The target is a YD repeat-containing protein from Paenibacillus, or possibly a single domain of it. Its site spans a helical stretch, several strands and the adjoining loops.

Target sequence: MKEINDQDLERYLNAATKQARAKAKAAGTSVVYEENGKMVREFADGRKTQVIYDEHGHRTEVEYAGN

The binder is a nanobody (VHH), starting from: QVQLVESGGGSVQAGGSLRLSCAASGNTSSIANYGWFRQAPGKEREGVAALMPGVELTYYADSVKGRFTVSLDNAKNTVYLQMNSLKPEDTALYYCAAETVELYGRPLGPASYEYWGQGTQVTVSA

Residues are numbered sequentially along each chain, not by an antibody scheme. All structures and binding effects here come from computer models, not measurements. Each design alters the parent, meaning the best design so far.

## Design 1

The starting nanobody has no reliable pose on the target, so its contacts are unknown. What does E102->Y in its CDR3 do?

Computed binding goes down. The pose stays uncertain, leaving no contacts to explain why.

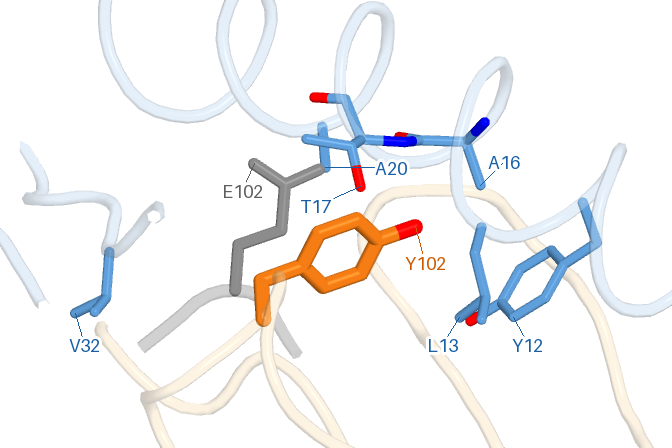
E102->Y near target Y12, A16 and V32, with the old binder laid onto the new pose, the old side chain gray, the new orange and target residues blue. Dashes in these pictures mark polar contacts in a single prediction; the text counts only contacts that most of the models share.

## Design 2

How does P107->N, trading a rigid CDR3 proline for a polar residue, fare?

It is predicted to weaken binding. No dependable pose emerges, though the proline may help shape the loop.

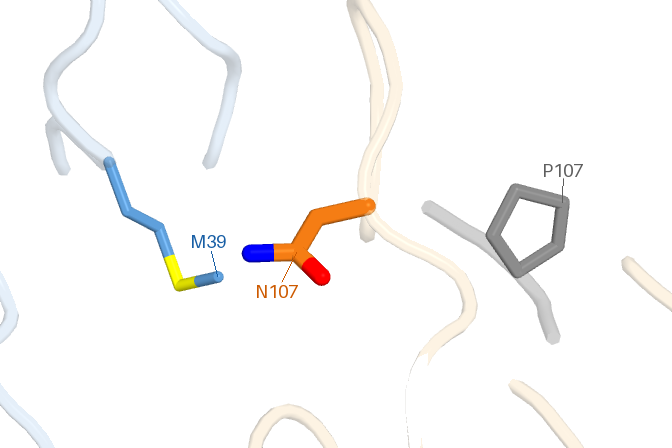
P107->N near target M39, with the old binder laid onto the new pose.

## Design 3

Y104->W/Y113->V enlarges one CDR3 ring and removes another. What follows?

Predicted affinity is lower. With the pose still unresolved, neither change can be singled out.

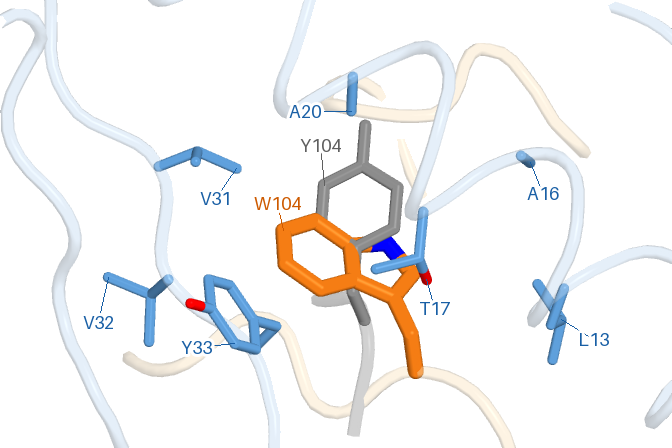
Y104->W near target A16, T17, A20 and Y33.

## Design 4

What happens with P107->I/Y113->N, which brings a branched hydrocarbon and a small amide into CDR3?

Computed binding falls, and the placement is too uncertain to suggest a cause.

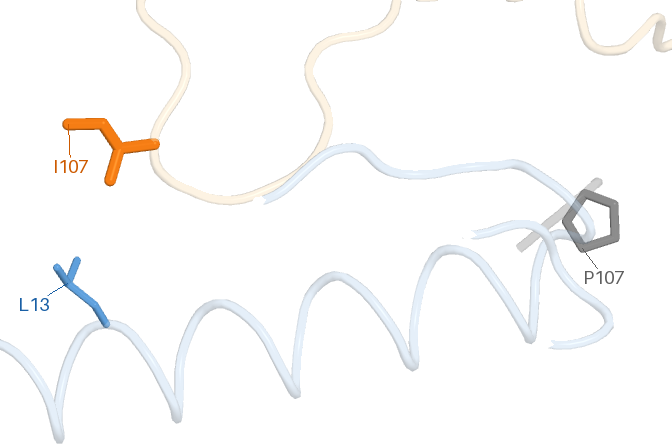
P107->I near target L13, with the old binder laid onto the new pose.

## Design 5

L57->Y/A111->F adds an aromatic ring to both CDR2 and CDR3. How does the prediction respond?

Predicted affinity is about the same, again without a trustworthy pose. The starting nanobody remains the parent.

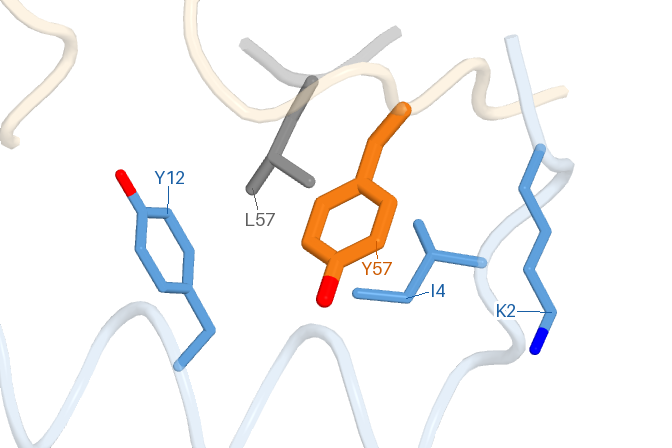
L57->Y near target K2, I4 and Y12.

## Design 6

G105->P/P107->Q moves a proline earlier in CDR3. What is the effect?

The pair is predicted to weaken binding. The loop's shape may be altered, but there are no reliable contacts to confirm this.

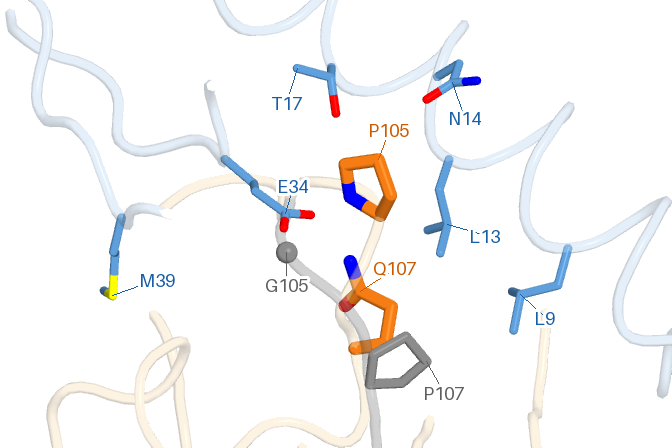
G105->P/P107->Q near target L9, L13, E34 and M39.

## Design 7

What comes of Y59->G/A111->L, which removes a CDR2 side chain and enlarges one in CDR3?

Predicted affinity drops. The pose remains unsettled, and the two effects cannot be separated.

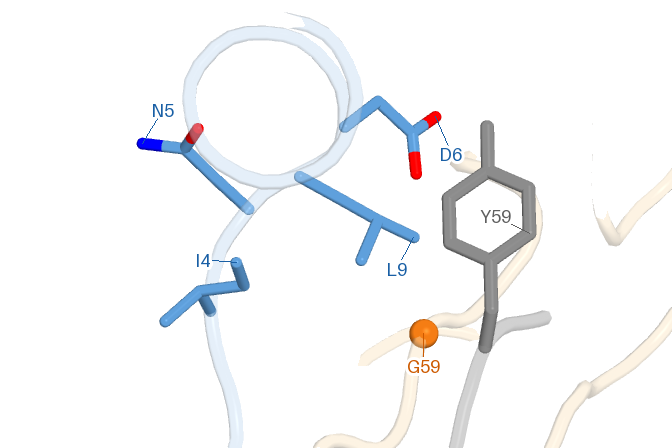
Y59->G near target I4, D6 and L9.

## Design 8

Still on the starting nanobody, A111->I/E114->Y adds hydrophobic bulk to CDR3 and removes a negative charge. How does it compare?

Computed binding goes up, and this becomes the parent. A credible pose appears, with binder I111 against target K38 and M39, and binder Y114 against target Y53 and R59. The added packing may anchor CDR3 on the strands, although neither change can take the credit alone.

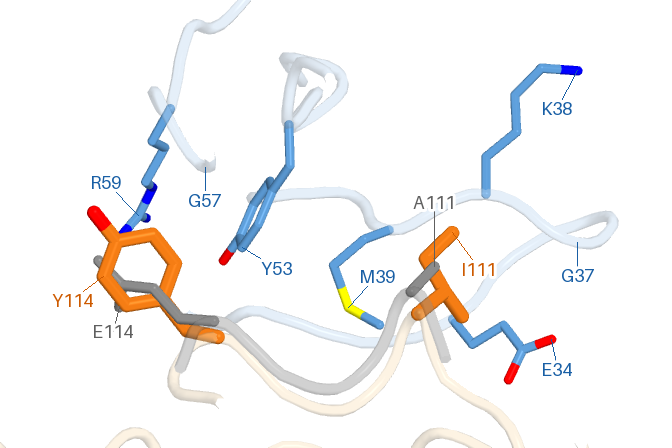
A111->I/E114->Y near target K38, M39, Y53 and R59.

## Design 9

Binder P53 in CDR2 only grazes target M1. What does P53->A do?

Computed binding is essentially unchanged, so the parent keeps its proline. Alanine grazes the same residue, suggesting that the ring contributes little here.

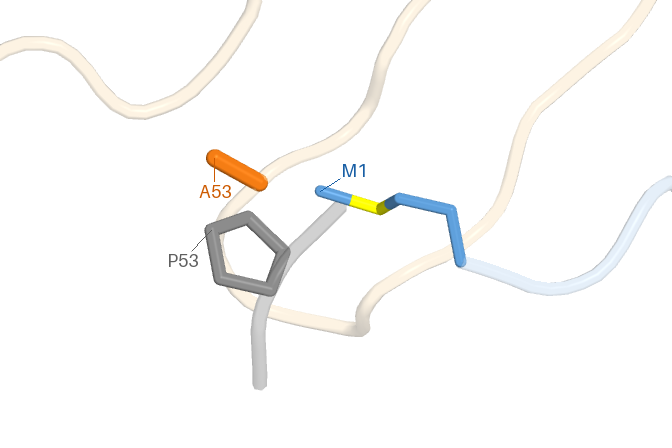
P53->A near target M1.

## Design 10

Binder Y114 rests against target Y53 and R59. How does Y114->Q, from ring to flexible amide, fare?

Predicted affinity is higher, and the change is carried forward. Glutamine keeps the packing with target Y53 but not R59, while binder P53 settles against target M1. A slimmer, neutral polar side chain may fit this spot more comfortably, though the contacts alone do not explain the gain.

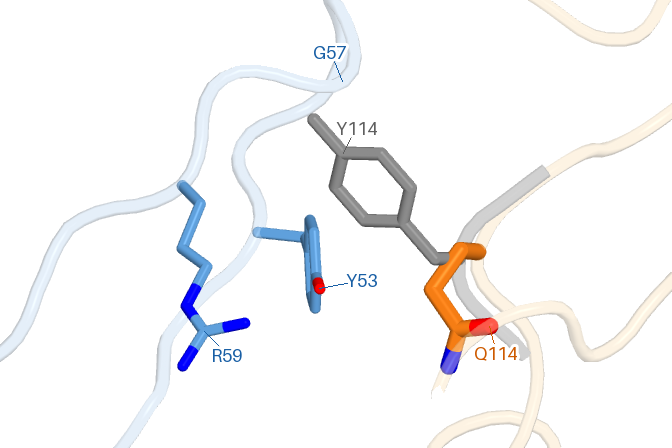
Y114->Q near target Y53, G57 and R59.

## Design 11

Binder E102 in CDR3 makes only glancing contact with target V32. What happens with E102->G?

The change is predicted to weaken binding. Glycine has no lasting target contact, and binder Y104 loses its packing against target V31 and Y33. Glutamate may help hold the loop in shape, which would also fit the decline with tyrosine in design 1.

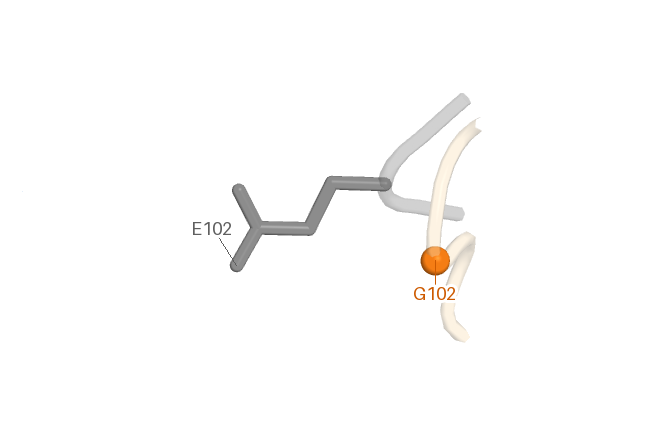
E102->G, with no target residue close enough to be drawn.

## Design 12

Binder Y59 in CDR2 lies against target I4, D6 and L9 and hydrogen-bonds to D6. Binder Y104 in CDR3 nestles among target A16, T17, A20, V31 and Y33. What follows from Y59->M/Y104->S?

Computed binding falls sharply, and the pose is no longer reliable. Methionine lacks the hydroxyl, and serine is too small to bridge helix and strand, so either change could be responsible.

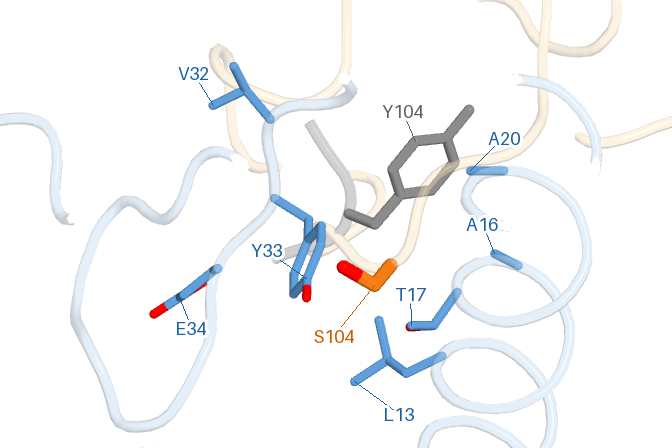
Y104->S near target A16, T17, A20 and Y33.

## Design 13

In the parent, binder Y59 has those same contacts with target I4, D6 and L9. What does Y59->G do alone?

Predicted affinity is far lower, and the model cannot place the binder with confidence. This isolates the tyrosine, which probably anchors CDR2 by offering a ring to the hydrophobic residues and a hydroxyl to the aspartate.

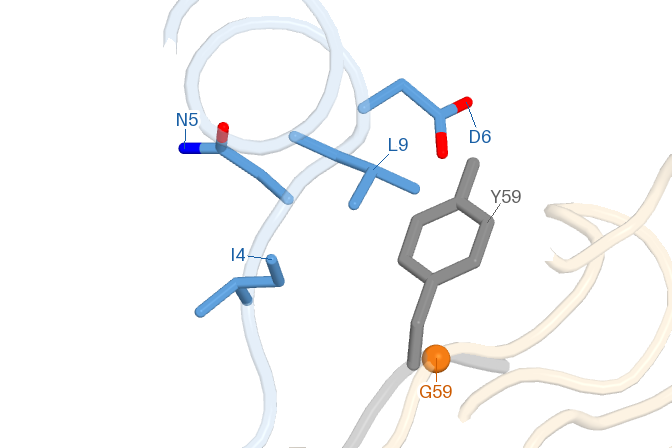
Y59->G near target I4, N5, D6 and L9.

## Design 14

Binder M52 in CDR2 brushes target M1, and binder G105 in CDR3 brushes target L13 and E34. How does M52->Q/G105->K compare with the parent?

It is predicted to weaken binding greatly, and the pose becomes uncertain. Lysine may not fit where glycine sits, despite the nearby negative charge, but the loss of methionine could also matter.

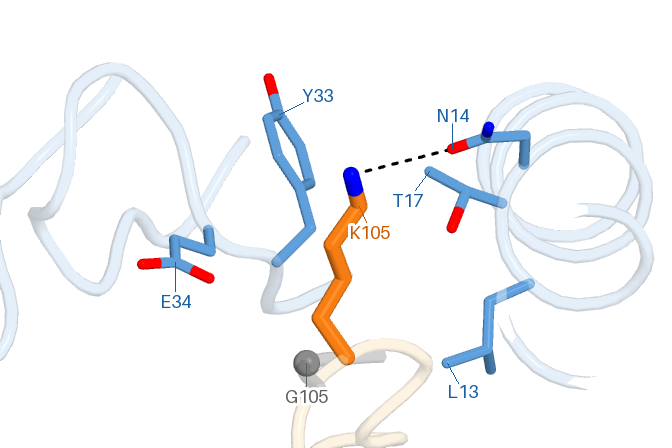
G105->K near target L13, T17 and E34.

## Design 15

Binder E99 in CDR3 has no persistent contact with the target. What is the effect of E99->V?

Computed binding rises, making this the new parent. Valine lightly touches target Y53, and binder R106 now packs against target E34. With so little direct contact, the benefit may come from removing a charge or subtly repositioning the loop.

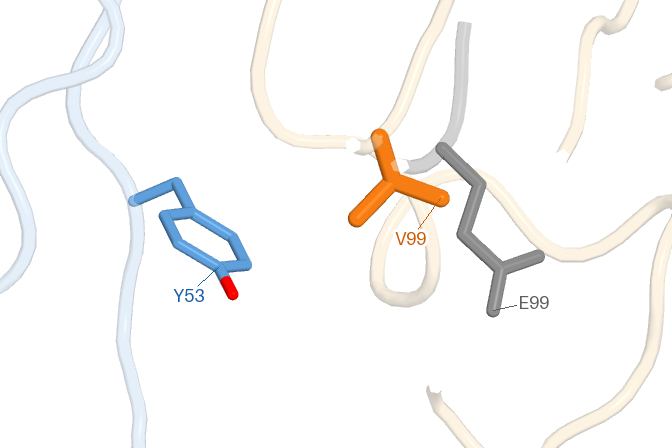
E99->V near target Y53.

## Design 16

Binder V55 in CDR2 leans on target Y12, and binder P107 in CDR3 on target L9. What does the exchange V55->P/P107->V do?

Predicted affinity is much lower. Binder P55 still meets target Y12, but binder V107 only skims target L9 and L13, and binder I111 loses its packing with target E34, K38 and M39. Proline at 107 may brace CDR3, consistent with its earlier replacements, though the two changes are not separated here.

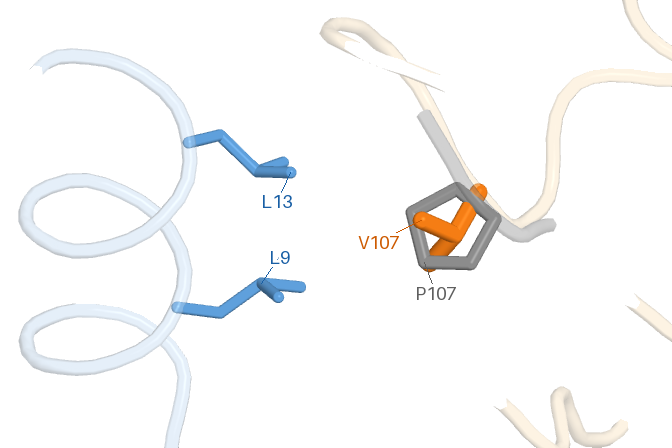
P107->V near target L9 and L13.

## Design 17

Binder G109 in CDR3 makes no stable target contact. What happens when G109->H adds a side chain?

Computed binding goes down. Histidine only just reaches target E34, perhaps too little to repay the loss of glycine's backbone freedom.

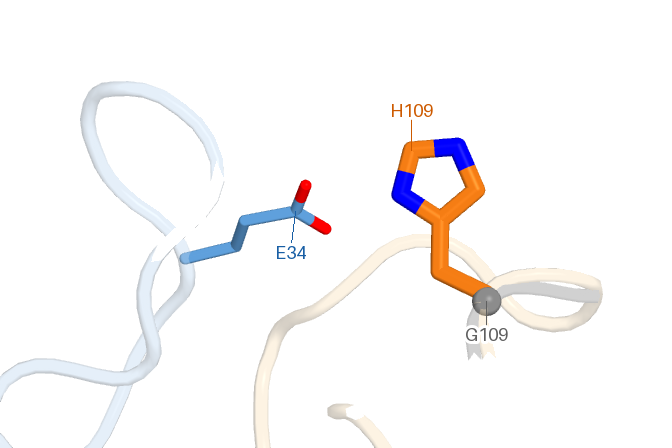
G109->H near target E34.

## Design 18

Binder L103 in CDR3 makes faint contact with target M39. How does the shorter side chain of L103->V fare?

Predicted affinity holds about level, and the parent is kept. Valine does pack against target M39, showing that a closer contact need not improve the prediction.

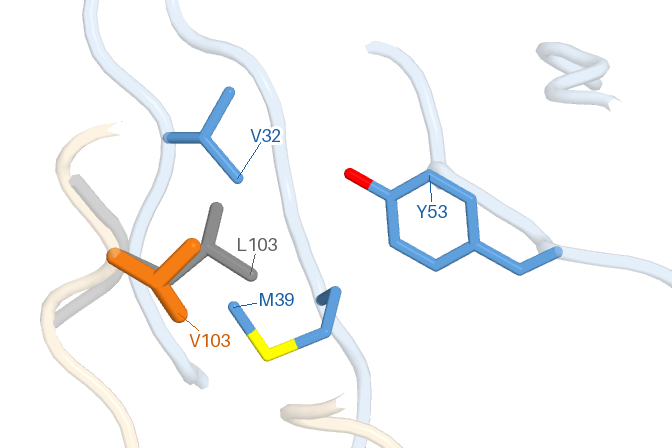
L103->V near target V32, M39 and Y53.

## The resulting binder

The best overall is design 15, carrying E99->V/A111->I/E114->Q relative to the start. Its predicted binding is far stronger than the starting nanobody's, and its interface is modelled with moderate confidence.

Final sequence: QVQLVESGGGSVQAGGSLRLSCAASGNTSSIANYGWFRQAPGKEREGVAALMPGVELTYYADSVKGRFTVSLDNAKNTVYLQMNSLKPEDTALYYCAAVTVELYGRPLGPISYQYWGQGTQVTVSA

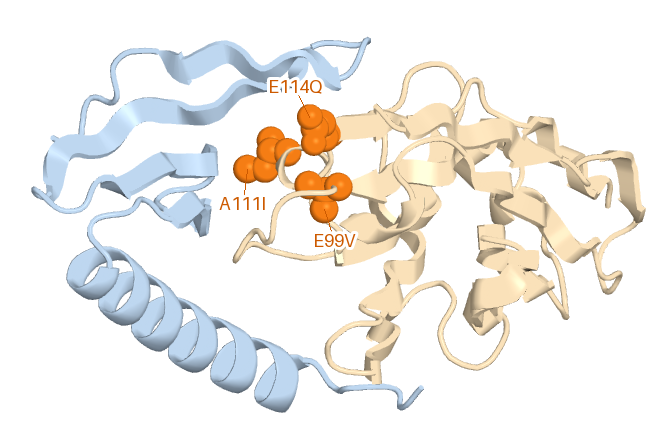
The whole final complex, with the target pale blue, the binder pale orange and side chains that differ from the start as orange spheres.

## What the target wants

The predictions favor a binder that grips two regions. Along the target's N-terminal segment, binder E56 and T58 form backbone hydrogen bonds with target K2, and T58 also with target I4. Binder V55 meets target Y12, and framework K65 forms a salt bridge with target D6. The clearest side-chain need is tyrosine at binder 59, combining packing with a hydrogen bond to target D6.

Across the helix and strands, the models favor tyrosine at binder 104, which packs on both and pairs its backbone with target E34. Binder R106 adds a salt bridge to that glutamate, and binder P107 rests on target L9. Hydrophobic binder I111 covers target E34, G37, K38 and M39. At binder 114, glutamine is preferred to tyrosine, and in the final model it packs on target Y53 and hydrogen-bonds to the backbone of target G57. Valine is preferred to glutamate at binder 99.

The predictions argue against stripping binder Y59 or replacing P107, and, less directly, against altering Y104 or G105. They also favor keeping binder E102 and G109, which hardly touch the target but may shape the loop that does.